Side-chain swaps in a minibinder against a DUF4367 domain-containing protein

The target was a DUF4367 domain-containing protein, possibly a single domain of it, with this sequence: MEENMALKKKITKPNGIQLEYHRIAMMTVEVNQQTTLLVRSYLSEDGREYEKMYEAGEIKGNNVTLPYNEGEYYHFEYSDDITIQGAYTLLKTLDEFSGAEDI

Its site comprised an exposed strand edge and the neighbouring helices and loops. The 64-residue minibinder started from this sequence: GPEIKIEEKEEYILITFRAPRREGFPVIMRAKNEALGKRDPLIIRRTEKKGDDLEVEVKLYPGL

Binder residues 42 to 48 ran along target residues Ile24 to Val31, pairing with them through backbone hydrogen bonds. The binder's preceding loop and its C-terminus lay near target Arg23, Arg48 and Glu55. All structures and binding outcomes here are computed predictions, with no experimental measurements behind them.

Trial 1 made the swap I43L in the starting design, where binder Ile43 paired with the backbone of target Ala25 and Met27 and rested against Met26. The predicted effect on binding was neutral, and the start remained the running best. Leucine kept these contacts, suggesting that either aliphatic shape fitted.

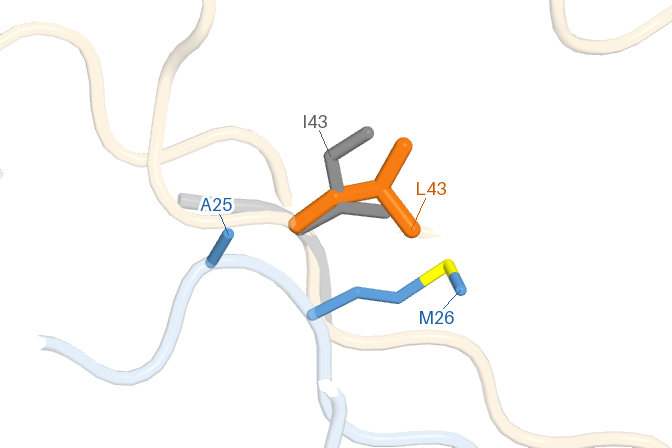
I43L beside target Ala25 and Met26, with the old side chain gray, the new one orange and target residues blue. These views use one predicted model apiece and draw its polar contacts as dashes; the discussion ignores those that don't recur across predictions.

Trial 2 combined D40S and I44V. Binder Asp40 made a backbone hydrogen bond to target Glu55, with the two negative charges close together, while binder Ile44 touched target Met27 and Ile84. Predicted recognition of the target improved, and both swaps were carried forward. Ser40 added a side-chain hydrogen bond to target Glu55 and a backbone one to Arg48, and Val44 kept isoleucine's partners. Relief of charge repulsion was a plausible cause, although neither swap was isolated.

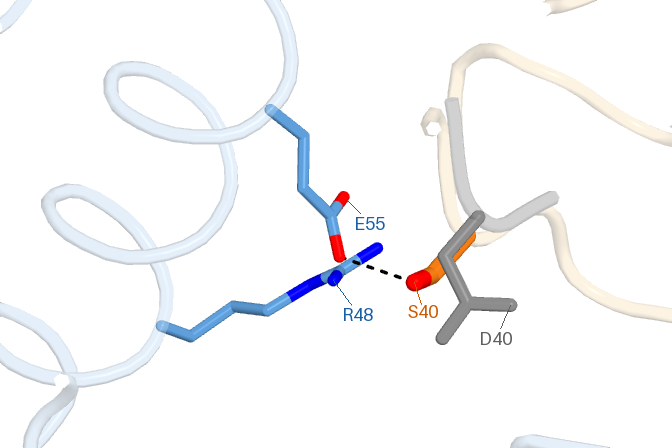
D40S with target Arg48 and Glu55.

Trial 3 paired S40D with R45M. Binder Ser40 bonded to target Arg48 and Glu55, and binder Arg45 both touched and hydrogen-bonded to target Thr28. The variant was predicted to bind less strongly than the running best. Asp40 formed salt bridges with target Arg23 and Arg40 but sat near Glu51 and Glu55, while methionine lost the Thr28 hydrogen bond. Repulsion may have outweighed the bridges, though either swap could have contributed.

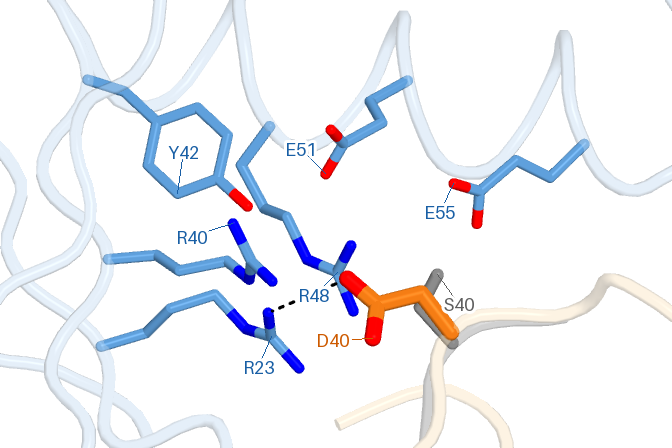
S40D among target Arg23, Arg40, Arg48, Glu51 and Glu55.

Trial 4 made R45I alone, replacing the arginine that bonded to target Thr28. Predicted affinity went up, and the swap joined the running best. Ile45 kept the backbone pairing with target Met27 and Val29 and lay against both Met26 and Thr28. A hydrophobic, beta-branched side chain probably suited both the strand and this largely nonpolar surface.

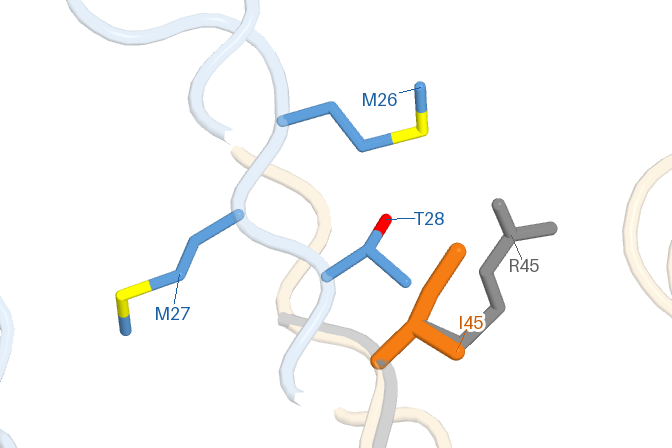
R45I against target Met26, Met27 and Thr28.

Trial 5 combined S40D and L64R. Binder Ser40 hydrogen-bonded to target Arg48 and Glu55, and the backbone of binder Leu64 to target Arg23. For modelled binding, the pair was harmful. Asp40 formed a salt bridge with target Arg48 but approached Glu51, and Arg64 reached target Met5 and Arg48. Packing was lost between binder Val44 and target Met27, and between binder Tyr61 and target Ile84, so repulsion and looser packing were both possible causes.

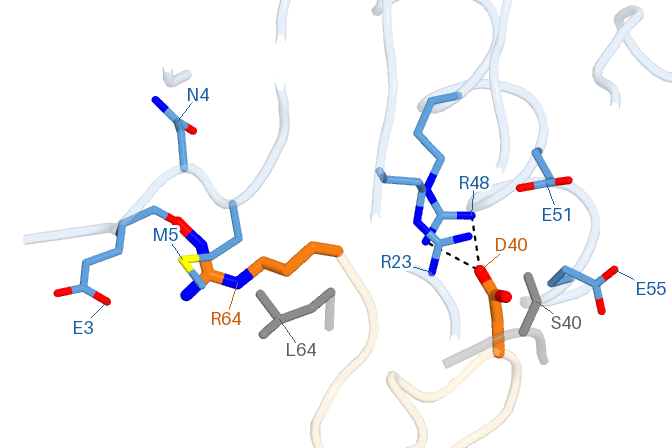
L64R and S40D near target Met5, Arg23, Arg48, Glu51 and Glu55.

Trial 6 introduced R39K at a loop arginine that only grazed target Glu55 and Ala56. The computed effect on binding was neutral. Lysine likewise just brushed Glu55, as might be expected of a peripheral swap that preserved charge.

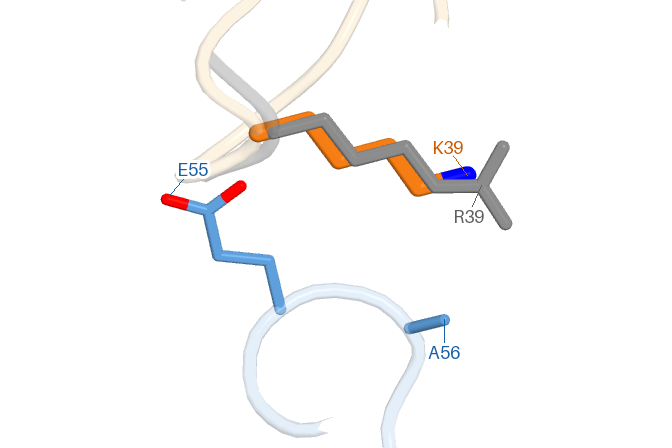
R39K near target Glu55 and Ala56.

Trial 7 joined V44L and I45L. Binder Val44 contacted target Met27, and binder Ile45 covered target Met26 and Thr28. Predicted recognition was poorer than in the running best. Leu44 additionally reached target Ile84, but Leu45 lost target Met26, and binder Leu42 lost target Ala25. Removing two beta-branched residues may have worsened the strand's fit.

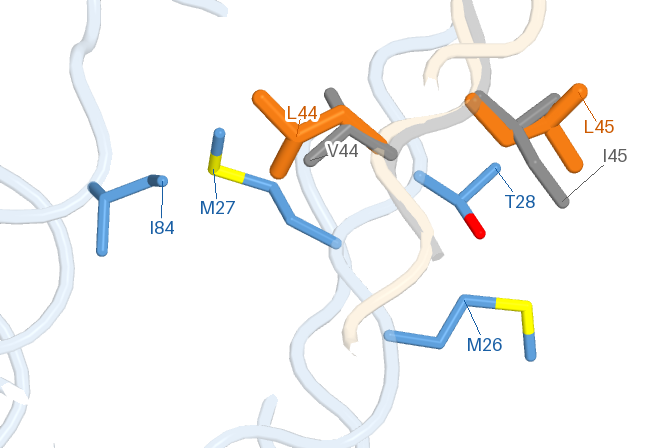
I45L and V44L with target Met26, Met27, Thr28 and Ile84.

Trial 8 combined L42T and E48K. Binder Leu42 nestled against target Ile24, Ala25 and Ile84, and binder Glu48 against target Val31. The variant was predicted to bind about as strongly as the running best and was not kept. Thr42 traded its packing for a possibly compensating hydrogen bond to the backbone of target Ile24, while Lys48 still touched Val31.

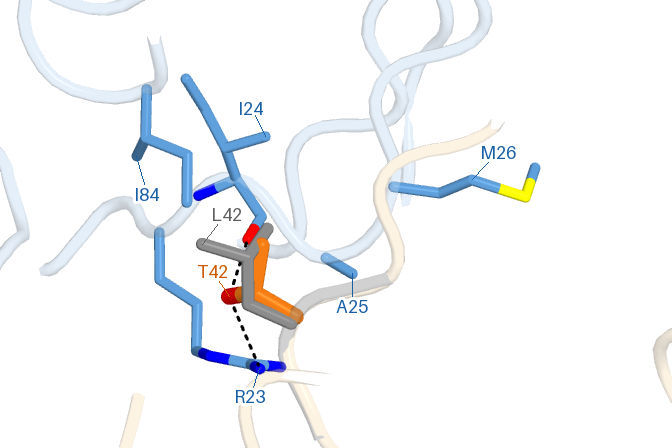
L42T beside target Ile24, Ala25 and Ile84.

Trial 9 made L64N at the binder's terminal leucine, whose backbone bonded to target Arg23. Predicted affinity went down. Asn64 gained hydrogen bonds to target Met5 and Arg48, yet binder Val44 and Tyr61 lost their packing against target Met27 and Ile84, respectively. The same losses had accompanied Arg64, suggesting that a polar terminal residue unsettled the hydrophobic contacts.

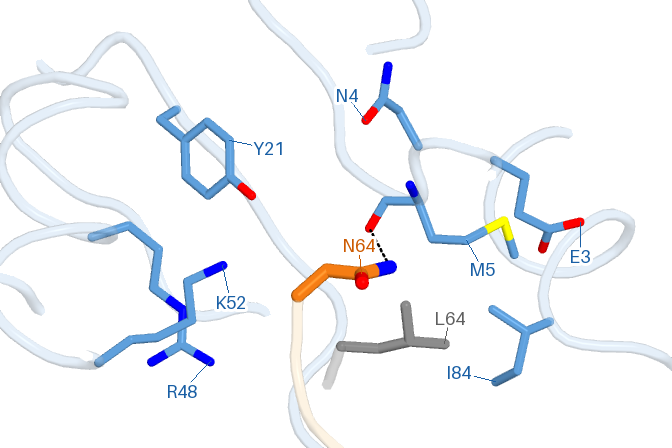
L64N near target Met5, Arg48 and Ile84.

Trial 10 paired K38M with L42M. Binder Lys38 scarcely reached target Glu55, while binder Leu42 contacted target Ile24, Ala25 and Ile84. For predicted binding, the swaps were harmful. Met38 stayed peripheral, and Met42 lost only Ala25. Because threonine had given up more packing without evident cost, the contacts did not explain this result.

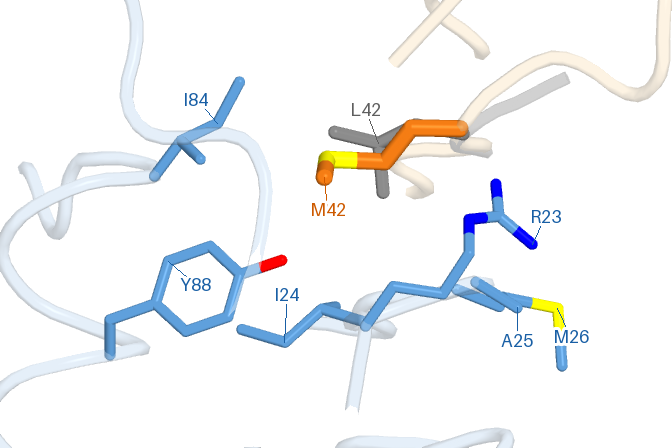
L42M among target Ile24, Ala25, Ile84 and Tyr88.

Trial 11 combined K38L and P41K. Binder Lys38 skirted target Glu55, and the backbone of binder Pro41 bonded to target Arg23. The predicted effect on binding was negative. Both new residues kept those contacts, but binder Arg46 lost its hydrogen bond to target Tyr78, while binder Lys32 gained contact with target Met26. Losing either proline's rigidity or the charge at position 38 could have mattered.

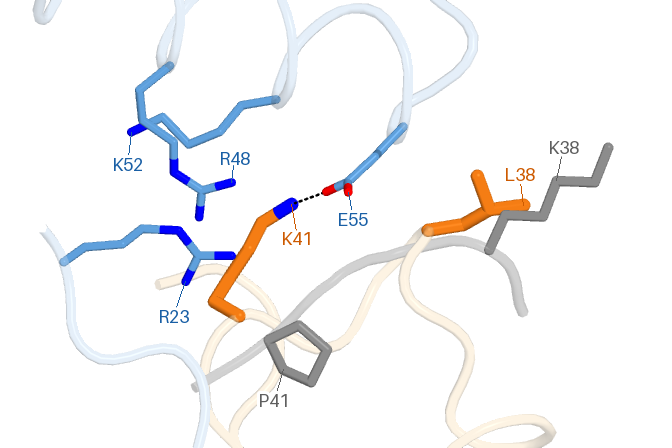
P41K and K38L near target Arg23, Arg48, Lys52 and Glu55.

Trial 12 made I4V in a binder loop and G24V in its first helix, where neither residue had lasting contact with the target. Predicted recognition improved over the running best, and both swaps were carried forward. Neither valine engaged the target consistently, so contacts offered no explanation. An effect on the binder's own fold was possible, but could not be assigned to either swap.

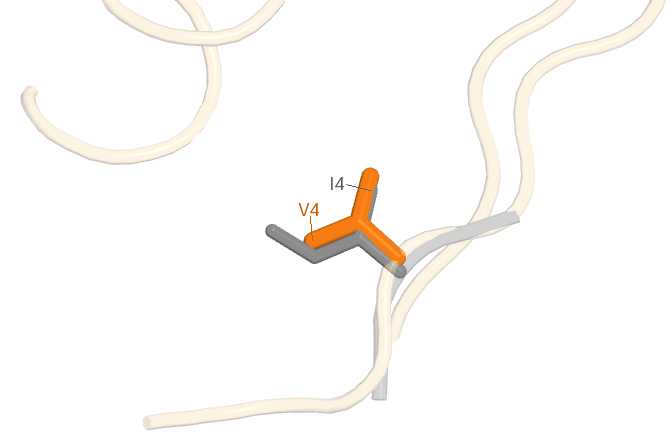
I4V, with no target residue close enough to be drawn.

Trial 13 introduced R46F where arginine touched target Val31 and hydrogen-bonded to Tyr78. The variant was expected to bind about as strongly as the running best, which stayed unchanged. Phe46 lay against target Val29 instead, and binder Leu64 lost contact with target Met5. The new packing may have balanced the losses.

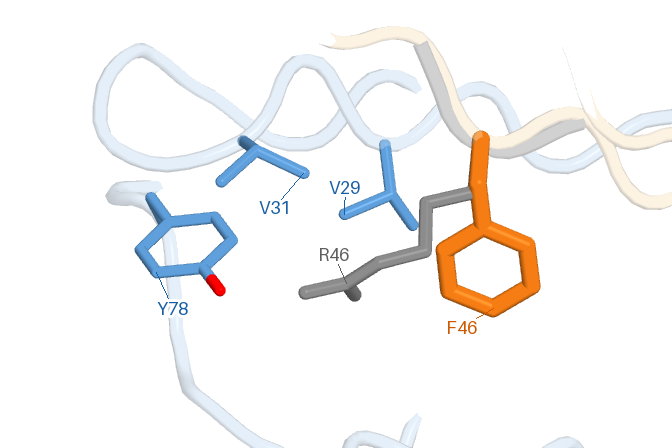
R46F with target Val29, Val31 and Tyr78.

Trial 14 combined R39N and I43L. Binder Arg39 brushed target Glu55, and binder Ile43 paired with target Ala25 and Met27. Predicted affinity was flat, and neither swap was kept. Asn39 remained marginal, while Leu43 touched target Met26 and preserved the backbone pairing, which was probably this position's main contribution.

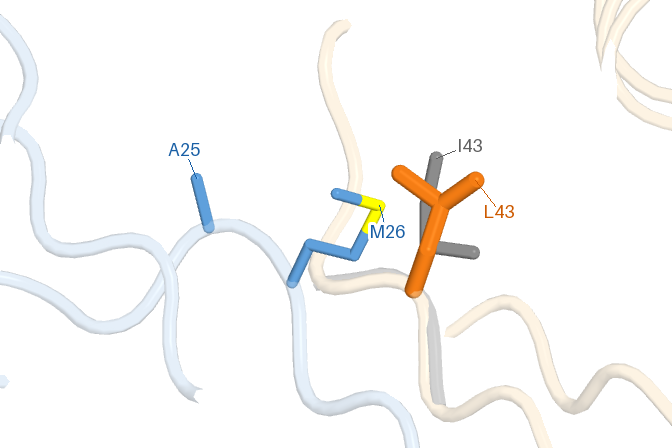
I43L next to target Ala25 and Met26.

Trial 15 made R39H and I43N, replacing the same arginine near target Glu55 and the isoleucine paired with target Ala25 and Met27. For computed binding, the combination was harmful. His39 stayed peripheral, and Asn43 kept the pairing and touched target Met26, but binder Pro41 lost its bond to target Arg23. Asparagine's weak preference for strands was a plausible cause, though a cost from histidine could not be excluded.

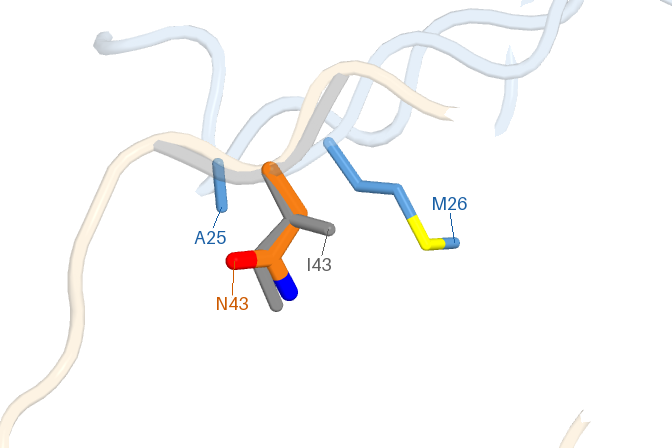
I43N beside target Ala25 and Met26.

Trial 16 made F25E at a helix phenylalanine that leaned on target Met26. The predicted effect on binding was neutral, and the running best stood. Glutamate made no persistent target contact, implying that the ring had contributed little.

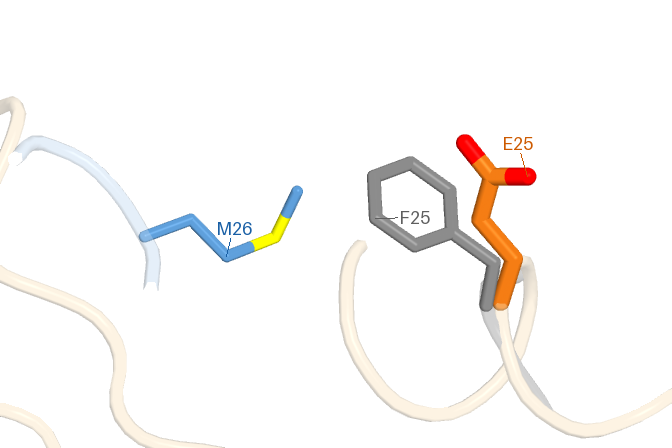
F25E near target Met26.

Trial 17 paired P41A with I45R. Binder Pro41 bonded through its backbone to target Arg23, and binder Ile45 covered target Met26 and Thr28. Predicted recognition was far poorer than in the running best. Ala41 lost the Arg23 bond, and binder Ser40 lost backbone bonds to target Arg23 and Arg48. Arg45 kept the packing and hydrogen-bonded to Thr28, but had ranked below isoleucine in trial 4. A loosened loop probably compounded that disadvantage.

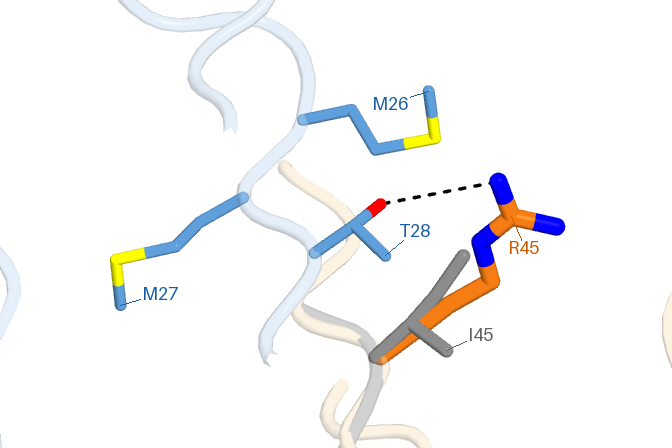
I45R against target Met26, Met27 and Thr28.

Trial 18 combined P41Q and E48I, replacing residues that contacted target Arg23 and Val31, respectively. The variant was predicted to bind less strongly than the running best. Both contacts survived, but binder Ser40, Arg46 and Leu64 lost their respective interactions with target Arg23, Tyr78 and Met5. Removing proline may again have shifted the loop, although it was never replaced alone.

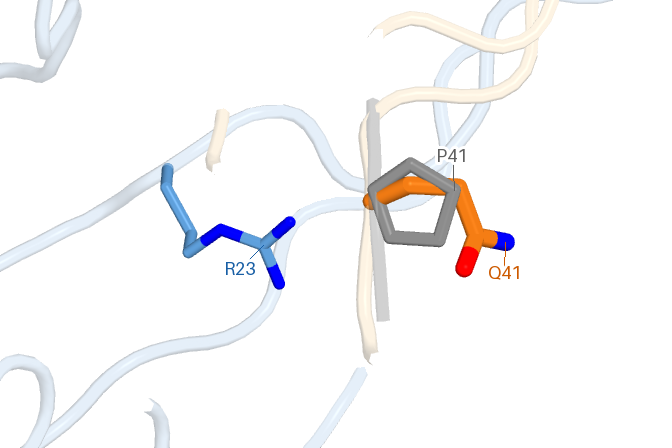
P41Q beside target Arg23.

The overall best came from trial 12, carried I4V, G24V, D40S, I44V and R45I, and ranked far above the start in predicted binding. Its sequence was: GPEVKIEEKEEYILITFRAPRREVFPVIMRAKNEALGKRSPLIVIRTEKKGDDLEVEVKLYPGL

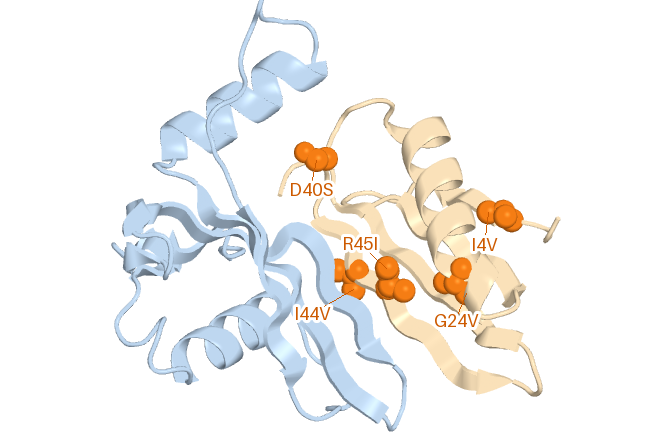
The final complex, with the target pale blue, the binder pale orange and side chains that differ from the start as orange spheres.

In this confidently modelled interface, binder Ile43, Ile45 and Thr47 paired with the backbone of target Ala25, Met27, Val29 and Val31. Binder Leu42, Val44 and Tyr61 covered the hydrophobic patch of target Ile24, Met27 and Ile84, and binder Arg21 formed a salt bridge with target Glu30.

The predictions favored a binder strand with isoleucine at 45, isoleucine or leucine at 43 and a beta-branched residue at 44, preceded by an uncharged serine at 40 and proline at 41. Support for positions 40, 41 and 44, for keeping Lys38, and for valines at 4 and 24 came only from paired swaps. Binder positions 25, 39, 42, 46 and 48 tolerated some change. The predictions disfavored arginine at 45 and asparagine at 64 and, less certainly, arginine at 64, asparagine at 43 and aspartate at 40, close to the target's Glu51 and Glu55.